The starting design was a 65-residue minibinder that laid two helices, and the loop between them, against a MOSC domain-containing protein from a Deltaproteobacteria bacterium.

Target sequence: MKTLQQLEAMWSAAPAAPRDRGTVELICVRVDRGVHRAPDAVEVTADDGVVGDRWSLAGDPARNYQITLINAAVARFVAHAGAPAIDVGDNFHVNFDLSAEALPPGARLRLGGAVVEVTPEPHTGCSTFRSRFGVDALAWVNGKPRRHLRLRGVNVRVIDPGRVCIGDVVERVC

Starting binder sequence: MSERERERRRVEAAVEAYYGFWRELPRVAPDQDLDDLLLMVAETFRDEGDPLTDEERAAVRAEVA

The two are predicted to dock like this:
Amino acid sequence: MKTLQQLEAMWSAAPAAPRDRGTVELICVRVDRGVHRAPDAVEVTADDGVVGDRWSLAGDPARNYQITLINAAVARFVAHAGAPAIDVGDNFHVNFDLSAEALPPGARLRLGGAVVEVTPEPHTGCSTFRSRFGVDALAWVNGKPRRHLRLRGVNVRVIDPGRVCIGDVVERVC
Amino acid sequence: MSERERERRRVEAAVEAYYGFWRELPRVAPDQDLDDLLLMVAETFRDEGDPLTDEERAAVRAEVA
Repeated sequence: MKTLQQLEAMWSAAPAAPRDRGTVELICVRVDRGVHRAPDAVEVTADDGVVGDRWSLAGDPARNYQITLINAAVARFVAHAGAPAIDVGDNFHVNFDLSAEALPPGARLRLGGAVVEVTPEPHTGCSTFRSRFGVDALAWVNGKPRRHLRLRGVNVRVIDPGRVCIGDVVERVC
Repeated sequence: MSERERERRRVEAAVEAYYGFWRELPRVAPDQDLDDLLLMVAETFRDEGDPLTDEERAAVRAEVA
């Protein structure tokens, strides 16, 4: 597990993620609790979010929590031998700046063939994240000085359905 | 088990999760406050697929405040 100091150093040394045009690096479908698939492509629909994902199986699923994105570098930095990057559970790992400055609530992104909108609901680390990656990683992603960076990720909802593949473009669409 | 008793047990579990965070995080993240820890508790229940209701969230806050 990484220490807070290691995570801060890795982040400081990393190149800034793009704010205009990035890529989808990994796709995660959460089939069941703790059961993830990493397909090369998924369908995204207004009713299901990521098709096959357990979001749509909730009794009254809230659309403001429909899909999550995480900065791909953040997922790699918290990963360790006991928990690979996909264990963060976010549907799309993107090489894209997810900060509040780059993506205020209501901002729209193209993800390959789909369009999504950033929702106002915060995405924060929880007990499962702490269990998988440790307390230092939880403190790193949730820390107040870093909150504007949205290191734990962002919530988005589907605006236009479509297919999303690994390597597809991520771009701001006003 | 009654709905009232189920609610009580869920609130007790959420309070226990709150104190789990409270005991652990201040040593590495001393700037986390009551609202931050309550948000982490709410996200824990959402991640499990069984989000806390507004009534349950209010009850947790009343207990730990």

On the binder's first helix, Phe21, Leu25 and Val28 rested against the target's Leu138, Ala139 and nearby surface, while Glu24 paired with target Arg130. The binder's Asp33, in the loop, and Asp36, early in the second helix, formed salt bridges with target Lys144, and Asp36 also reached Arg147. The rest of that helix ran along target residues Pro122 to Thr128. All structures and outcomes here came from computation, with no affinity ever measured. Each variant was compared with the reference, meaning the best design up to that point.

The first variant had isoleucine in place of the binder's Val28, and the predicted effect was neutral. Both side chains sat against target Ala139, so the extra carbon found no new partner.

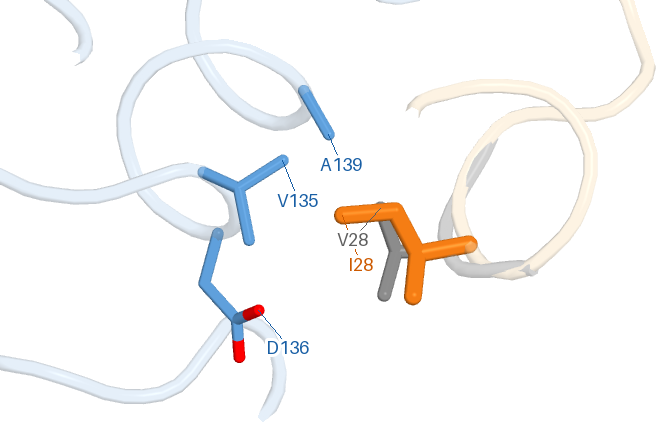
Isoleucine in place of Val28 near target Val135, Asp136 and Ala139, with the old side chain gray, the new one orange and target residues blue. Throughout, dashed lines are the polar contacts of just the one model drawn; the text follows the consensus of the predictions, so the two can differ.

Glutamate in place of Gly20, also in the first helix, left predicted binding about the same. Neither residue made a lasting contact with the target, and the starting design remained the reference.

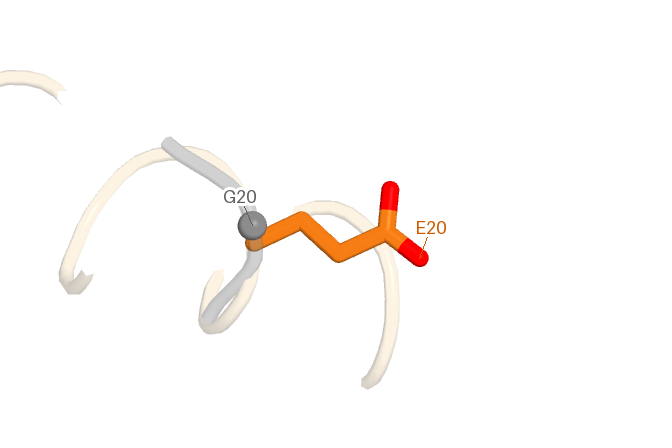
Glutamate in place of Gly20, with no target residue near enough to draw.

Next came leucine in place of Ala17, glutamate in place of Gly20, lysine in place of Val28 and serine in place of Thr44, which together made a better predicted binder. Leu17 reached target Ser127, which the shorter alanine had not, and Glu20 now paired with target Arg130. Lys28 left Ala139 to lie along the target's Val135 and Asp136, forming a salt bridge with the aspartate. Ser44, in the second helix, kept threonine's hydrogen bonds to the backbone and side chain of Ser127 but no longer packed against it, and the binder's Phe21 lost touch with target Cys126.

The added charge pairs were a plausible source of the gain, though no single swap could be credited, and Glu20 had made no difference alone. All four were carried forward in the new reference.

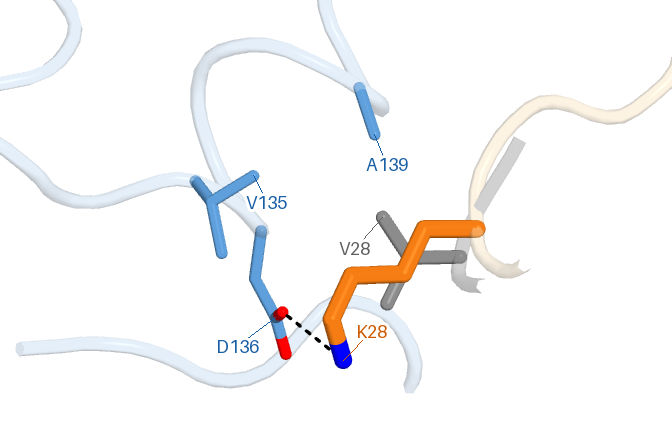
Lysine in place of Val28, beside target Val135, Asp136 and Ala139.

With tyrosine in place of Glu48, at the end of the second helix, predicted affinity was essentially unchanged. The glutamate had formed a salt bridge with target Arg33. Tyrosine still leaned on that arginine and hydrogen-bonded to target Ser127, apparently an even trade, and it was not kept.

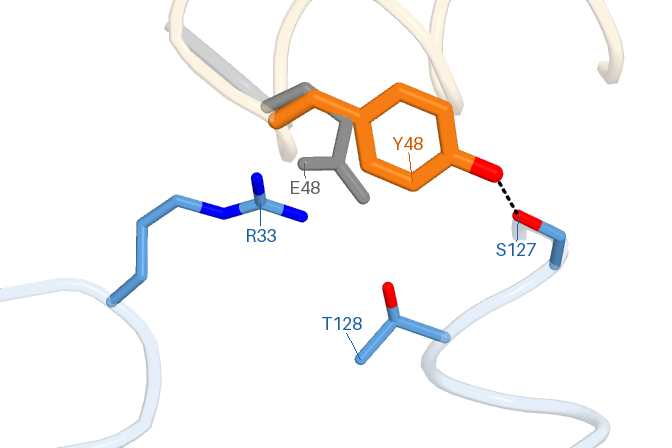
Tyrosine in place of Glu48, with target Arg33, Ser127 and Thr128.

Valine in place of Glu24, combined with glutamate in place of Asp33, was expected to reduce affinity. Val24 still touched target Val135 but could not pair with Arg130. Glu33 kept its charge yet lost target Lys144, as did the binder's Asp31 and Asp36. New contacts from Met40 and Glu43 in the second helix evidently did not compensate. Either swap could have been responsible, and both were dropped.

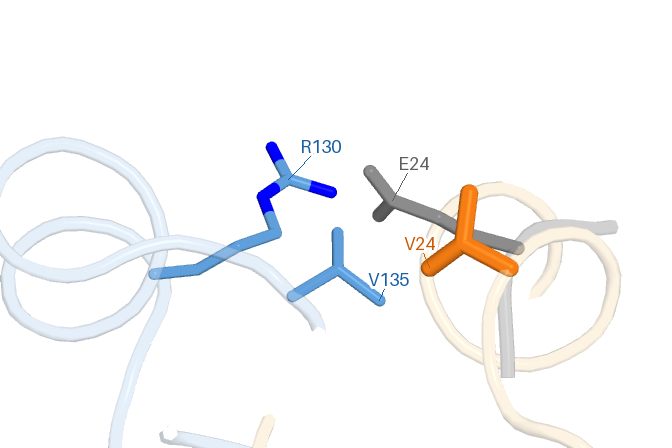
Valine in place of Glu24, next to target Arg130 and Val135.

For leucine in place of Gln32, in the loop, the predicted effect was positive. Glutamine had hydrogen-bonded to the backbone of target Asn142, whereas leucine only grazed Asn142, Lys144 and Arg147. Elsewhere the binder's Met40 gained contact with target Leu138, and Glu43 drew away from Thr124. An exposed hydrogen bond is often worth little because water competes for it, and leucine may have helped the loop settle, but the contacts did not clearly explain the gain. This became the reference.

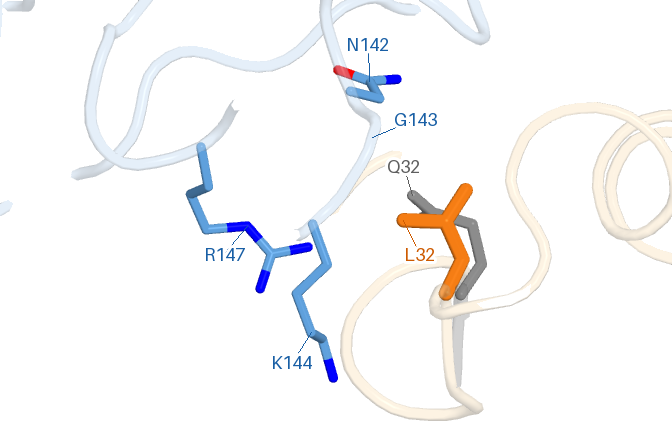
Leucine in place of Gln32, near target Asn142, Gly143, Lys144 and Arg147.

Putting glutamate in place of Ser44 gave a poorer predicted binder. It kept the hydrogen bonds to target Ser127 and added contact with Cys126, while the neighboring Glu43 gained hydrogen bonds to target Thr124. In the first helix, however, Leu17 came off Ser127 and Glu24 stopped packing against Arg130 and Val135. The longer side chain probably pushed that helix out of position, so serine stayed.

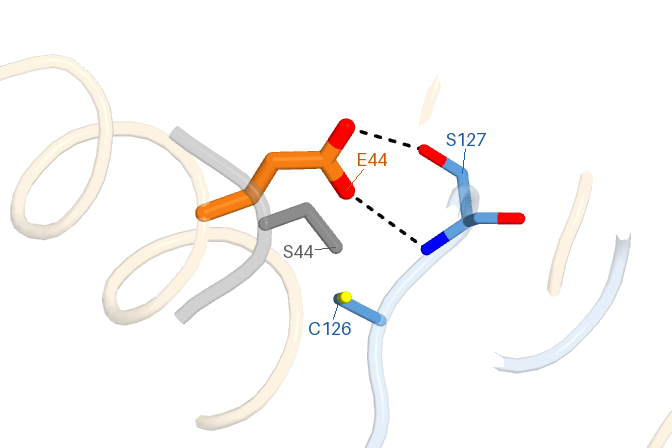
Glutamate in place of Ser44, against target Cys126 and Ser127.

Lysine in place of Trp22 and alanine in place of Pro26 were together expected to enhance affinity. Neither position touched the target before or after, and the interface changed little: the binder's Glu43 regained Thr124, and Lys28 slipped off Val135. Proline lacks the backbone NH that a helix uses for hydrogen bonding, so removing it may have steadied the first helix, although the swaps were never separated. Both went into the new reference.

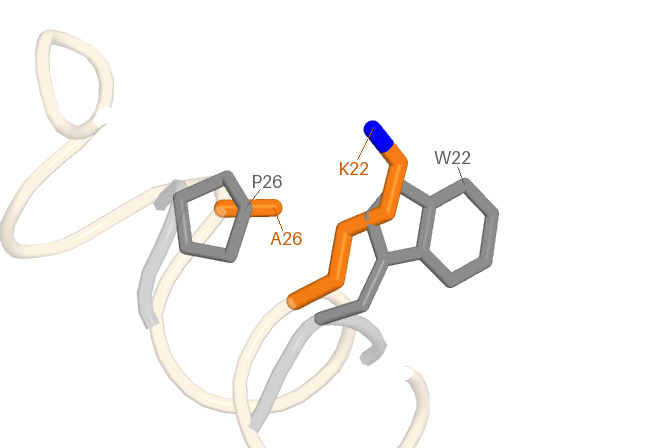
Lysine in place of Trp22 and alanine in place of Pro26, with no target residue close enough to show.

A variant with glutamine in place of Glu24 and isoleucine in place of Glu43 was a far poorer predicted binder. It could not be placed reliably on the target, so its contacts were unknown. In the reference, Glu24 had paired with target Arg130, and Glu43 had lain against Thr124 and Cys126. Losing that salt bridge, or setting a branched hydrophobe against a fairly polar loop, could each have contributed. Neither swap was retained.

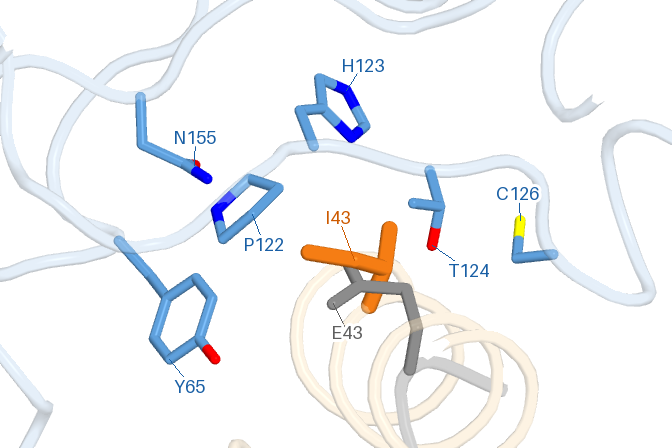
Isoleucine in place of Glu43, among target Tyr65, Pro122, His123, Thr124, Cys126 and Asn155.

With alanine in place of Ser44 and histidine in place of Arg46, the predicted effect was strongly negative. His46 rested on target Tyr65 as arginine had. Ala44, lacking a hydroxyl, lost the hydrogen bonds to target Ser127, and the binder's Asp47 let go of Cys126 and Thr128. Phe21 and Glu43 picked up contacts, but the pair was discarded. The missing hydroxyl looked the likelier cause, though it was not tested alone.

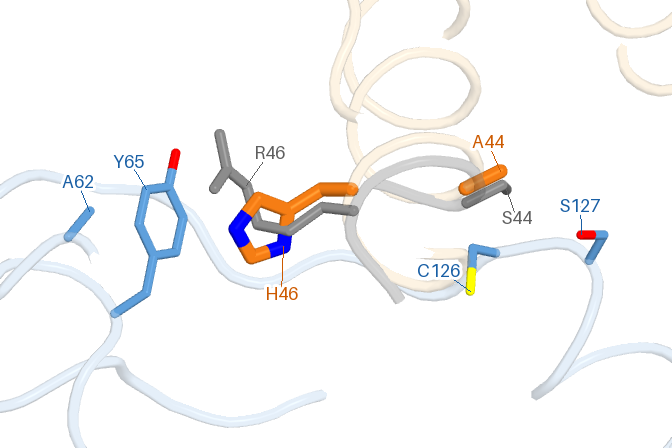
Alanine in place of Ser44 and histidine in place of Arg46, with target Ala62, Tyr65, Cys126 and Ser127.

Leucine in place of Lys28 was expected to reduce affinity sharply. No dependable binding pose emerged, and lysine stayed. Leucine could not replace the salt bridge to target Asp136, which suggested that this pairing mattered. Valine and isoleucine had both sat here in earlier designs, though, so the lost charge did not fully explain the size of the drop.

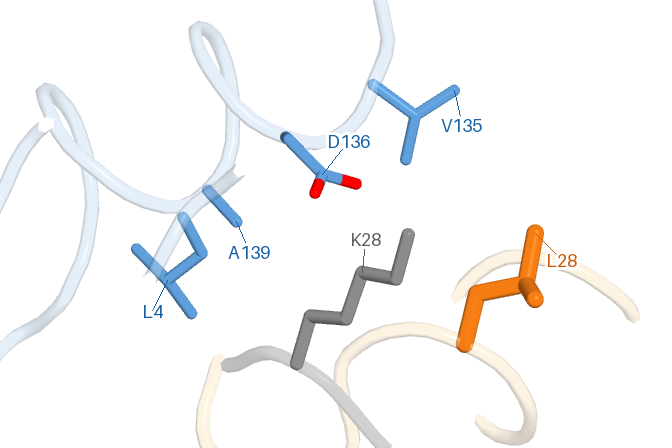
Leucine in place of Lys28, overlaid on the earlier design's pose, with target Leu4, Val135, Asp136 and Ala139.

Aspartate in place of Glu48 made no real difference to predicted binding. The shorter acid kept the salt bridge with target Arg33, although the backbone hydrogen bond to it disappeared and the binder's Glu43 left Thr124. The reference stood.

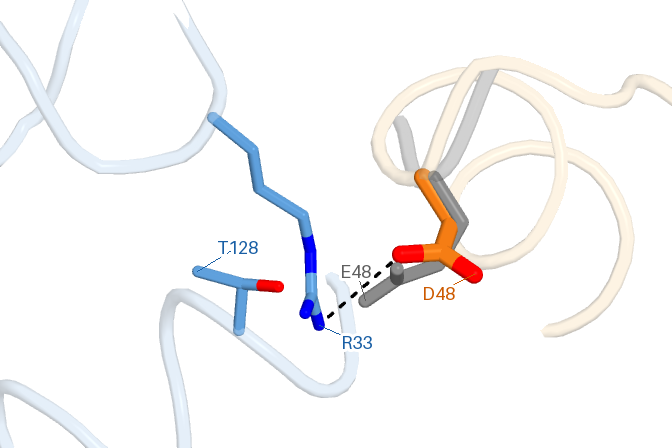
Aspartate in place of Glu48, near target Arg33 and Thr128.

Valine in place of Leu25 produced a poorer predicted binder. Leucine had covered both Leu138 and Ala139 of the target, while valine reached only Leu138. The binder's Lys28 regained Val135, and Glu48 lost its backbone hydrogen bond to Arg33. The shorter side chain probably left this hydrophobic patch underfilled, and valine also suits helices less well. Leucine was retained.

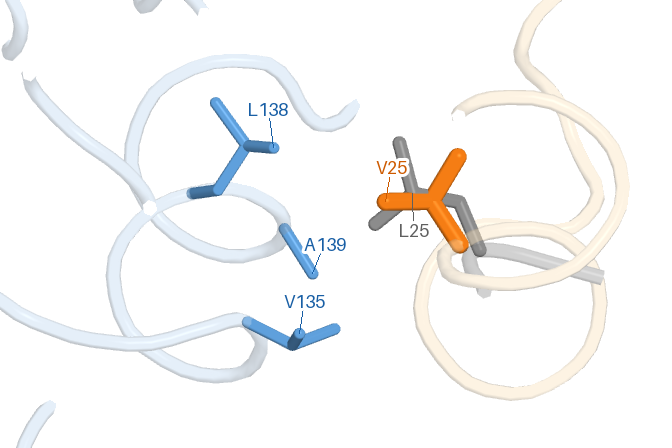
Valine in place of Leu25, facing target Val135, Leu138 and Ala139.

Another variant combined valine in place of Leu17, glutamate in place of Leu32, leucine in place of Glu43 and asparagine in place of Ser44, and its predicted effect was heavily negative. Its position on the target was too uncertain to read contacts from. The replaced residues had touched the target's Ser127, Asn142, Thr124 and Cys126, so several parts of the interface were disturbed at once. No one swap could be blamed, and none was kept.

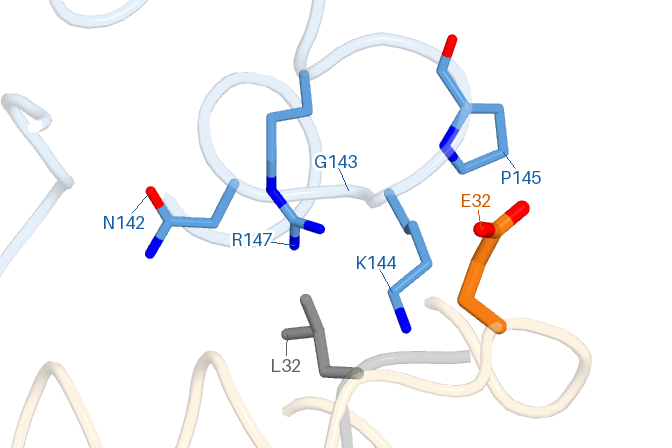
Glutamate in place of Leu32, superimposed on the earlier design's pose, with target Asn142, Gly143, Lys144, Pro145 and Arg147.

Lysine in place of Leu39 with proline in place of Glu43 was expected to reduce affinity greatly. Lys39 only brushed target Pro122 and Thr124, where leucine had packed, and Pro43 lost glutamate's contacts with Thr124 and Cys126. The binder's Ser44 and Asp47 lost their hydrogen bonds to Ser127 and Thr128, while Phe45 came against target Ala58 and Ala62. This was consistent with proline distorting the second helix, though lysine may have contributed. The reference was unchanged.

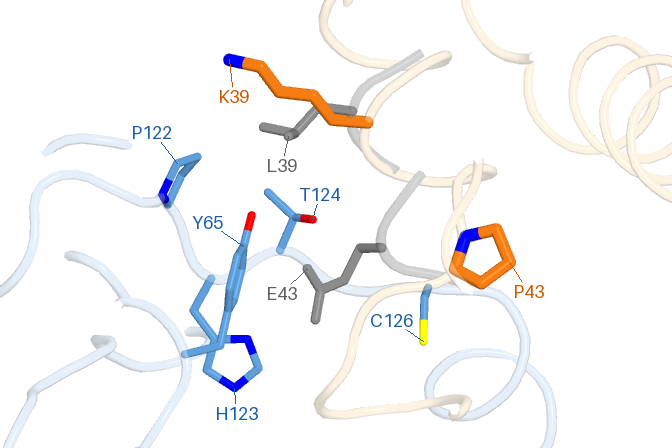
Proline in place of Glu43 and lysine in place of Leu39, with target Tyr65, Pro122, His123, Thr124 and Cys126.

Valine in place of Leu17, alanine in place of Leu25, proline in place of Asp36 and isoleucine in place of Ser44 added up to a much poorer predicted binder. No credible pose was found, and the set was dropped. The swaps shortened side chains that had touched target Ser127, Leu138 and Ala139, removed the acid paired with Lys144 and Arg147, and took away the hydroxyl bonded to Ser127. Any of these could have mattered.

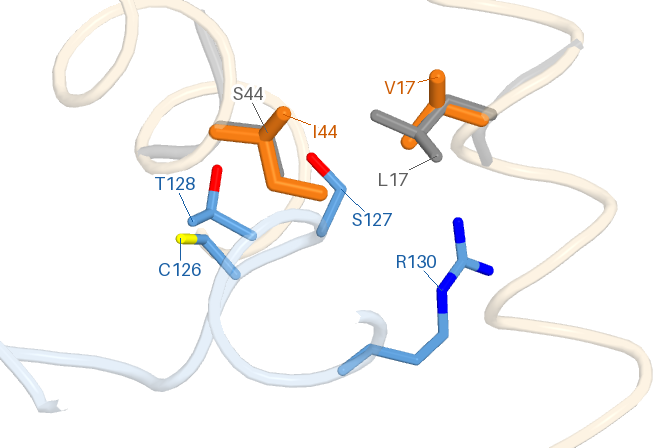
Isoleucine in place of Ser44 and valine in place of Leu17, laid over the earlier design's pose, with target Cys126, Ser127, Thr128 and Arg130.

For glutamine in place of Glu48, the predicted effect was negligible. It exchanged the salt bridge with target Arg33 for hydrogen bonds to Arg33 and Thr128, suggesting that a charge was dispensable here. Glutamate stayed.

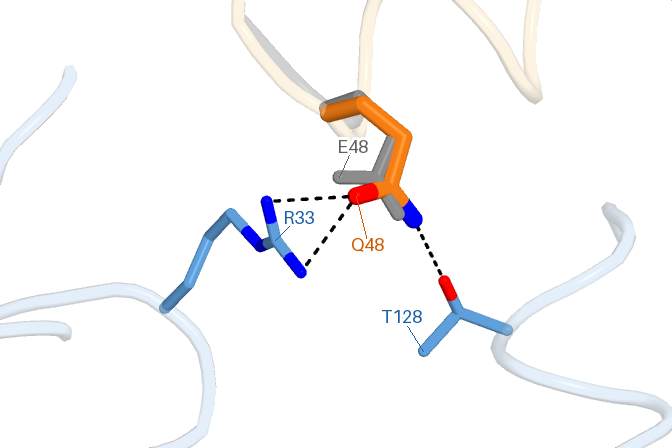
Glutamine in place of Glu48, beside target Arg33 and Thr128.

The best design overall therefore carried Leu17, Glu20, Lys22, Ala26, Lys28, Leu32 and Ser44. It was a far better predicted binder than the start, with a confidently modelled interface.

Final binder sequence: MSERERERRRVEAAVELYYEFKRELARKAPDLDLDDLLLMVAESFRDEGDPLTDEERAAVRAEVA

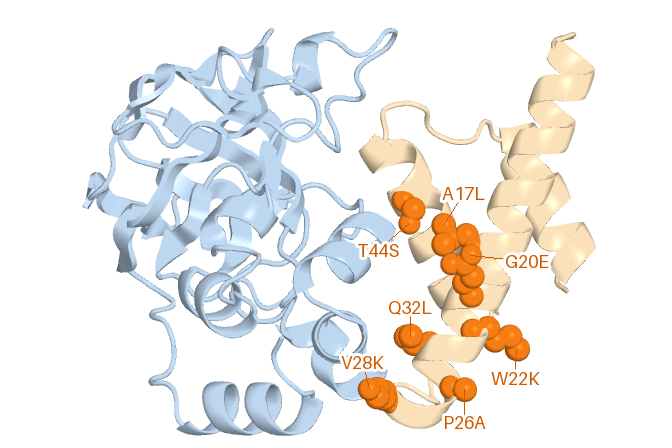
The final complex, with the target pale blue, the binder pale orange and side chains that differ from the start as orange spheres.

For this target, the predictions favored a hydrophobic center, with the binder's Phe21, Leu25 and Met40 around target Leu138 and a full-length leucine at position 25. Around it they favored matched charges: Lys28 facing target Asp136, Glu20 and Glu24 facing Arg130, and Asp33 and Asp36 facing Lys144 and Arg147. Along the target's Pro122 to Thr128 stretch, they favored Leu39, Glu43 and a small hydroxyl side chain at position 44, with Leu17 also reaching Ser127. Leucine was preferred to glutamine at position 32, while position 48 accepted acidic, amide and aromatic side chains alike.

The predictions argued against leucine at position 28, valine at 25 and glutamate at 44. Less directly, since the evidence came from combined swaps, they also argued against replacing Glu24 or Glu43, losing the hydroxyl at 44, and having proline in either interface helix.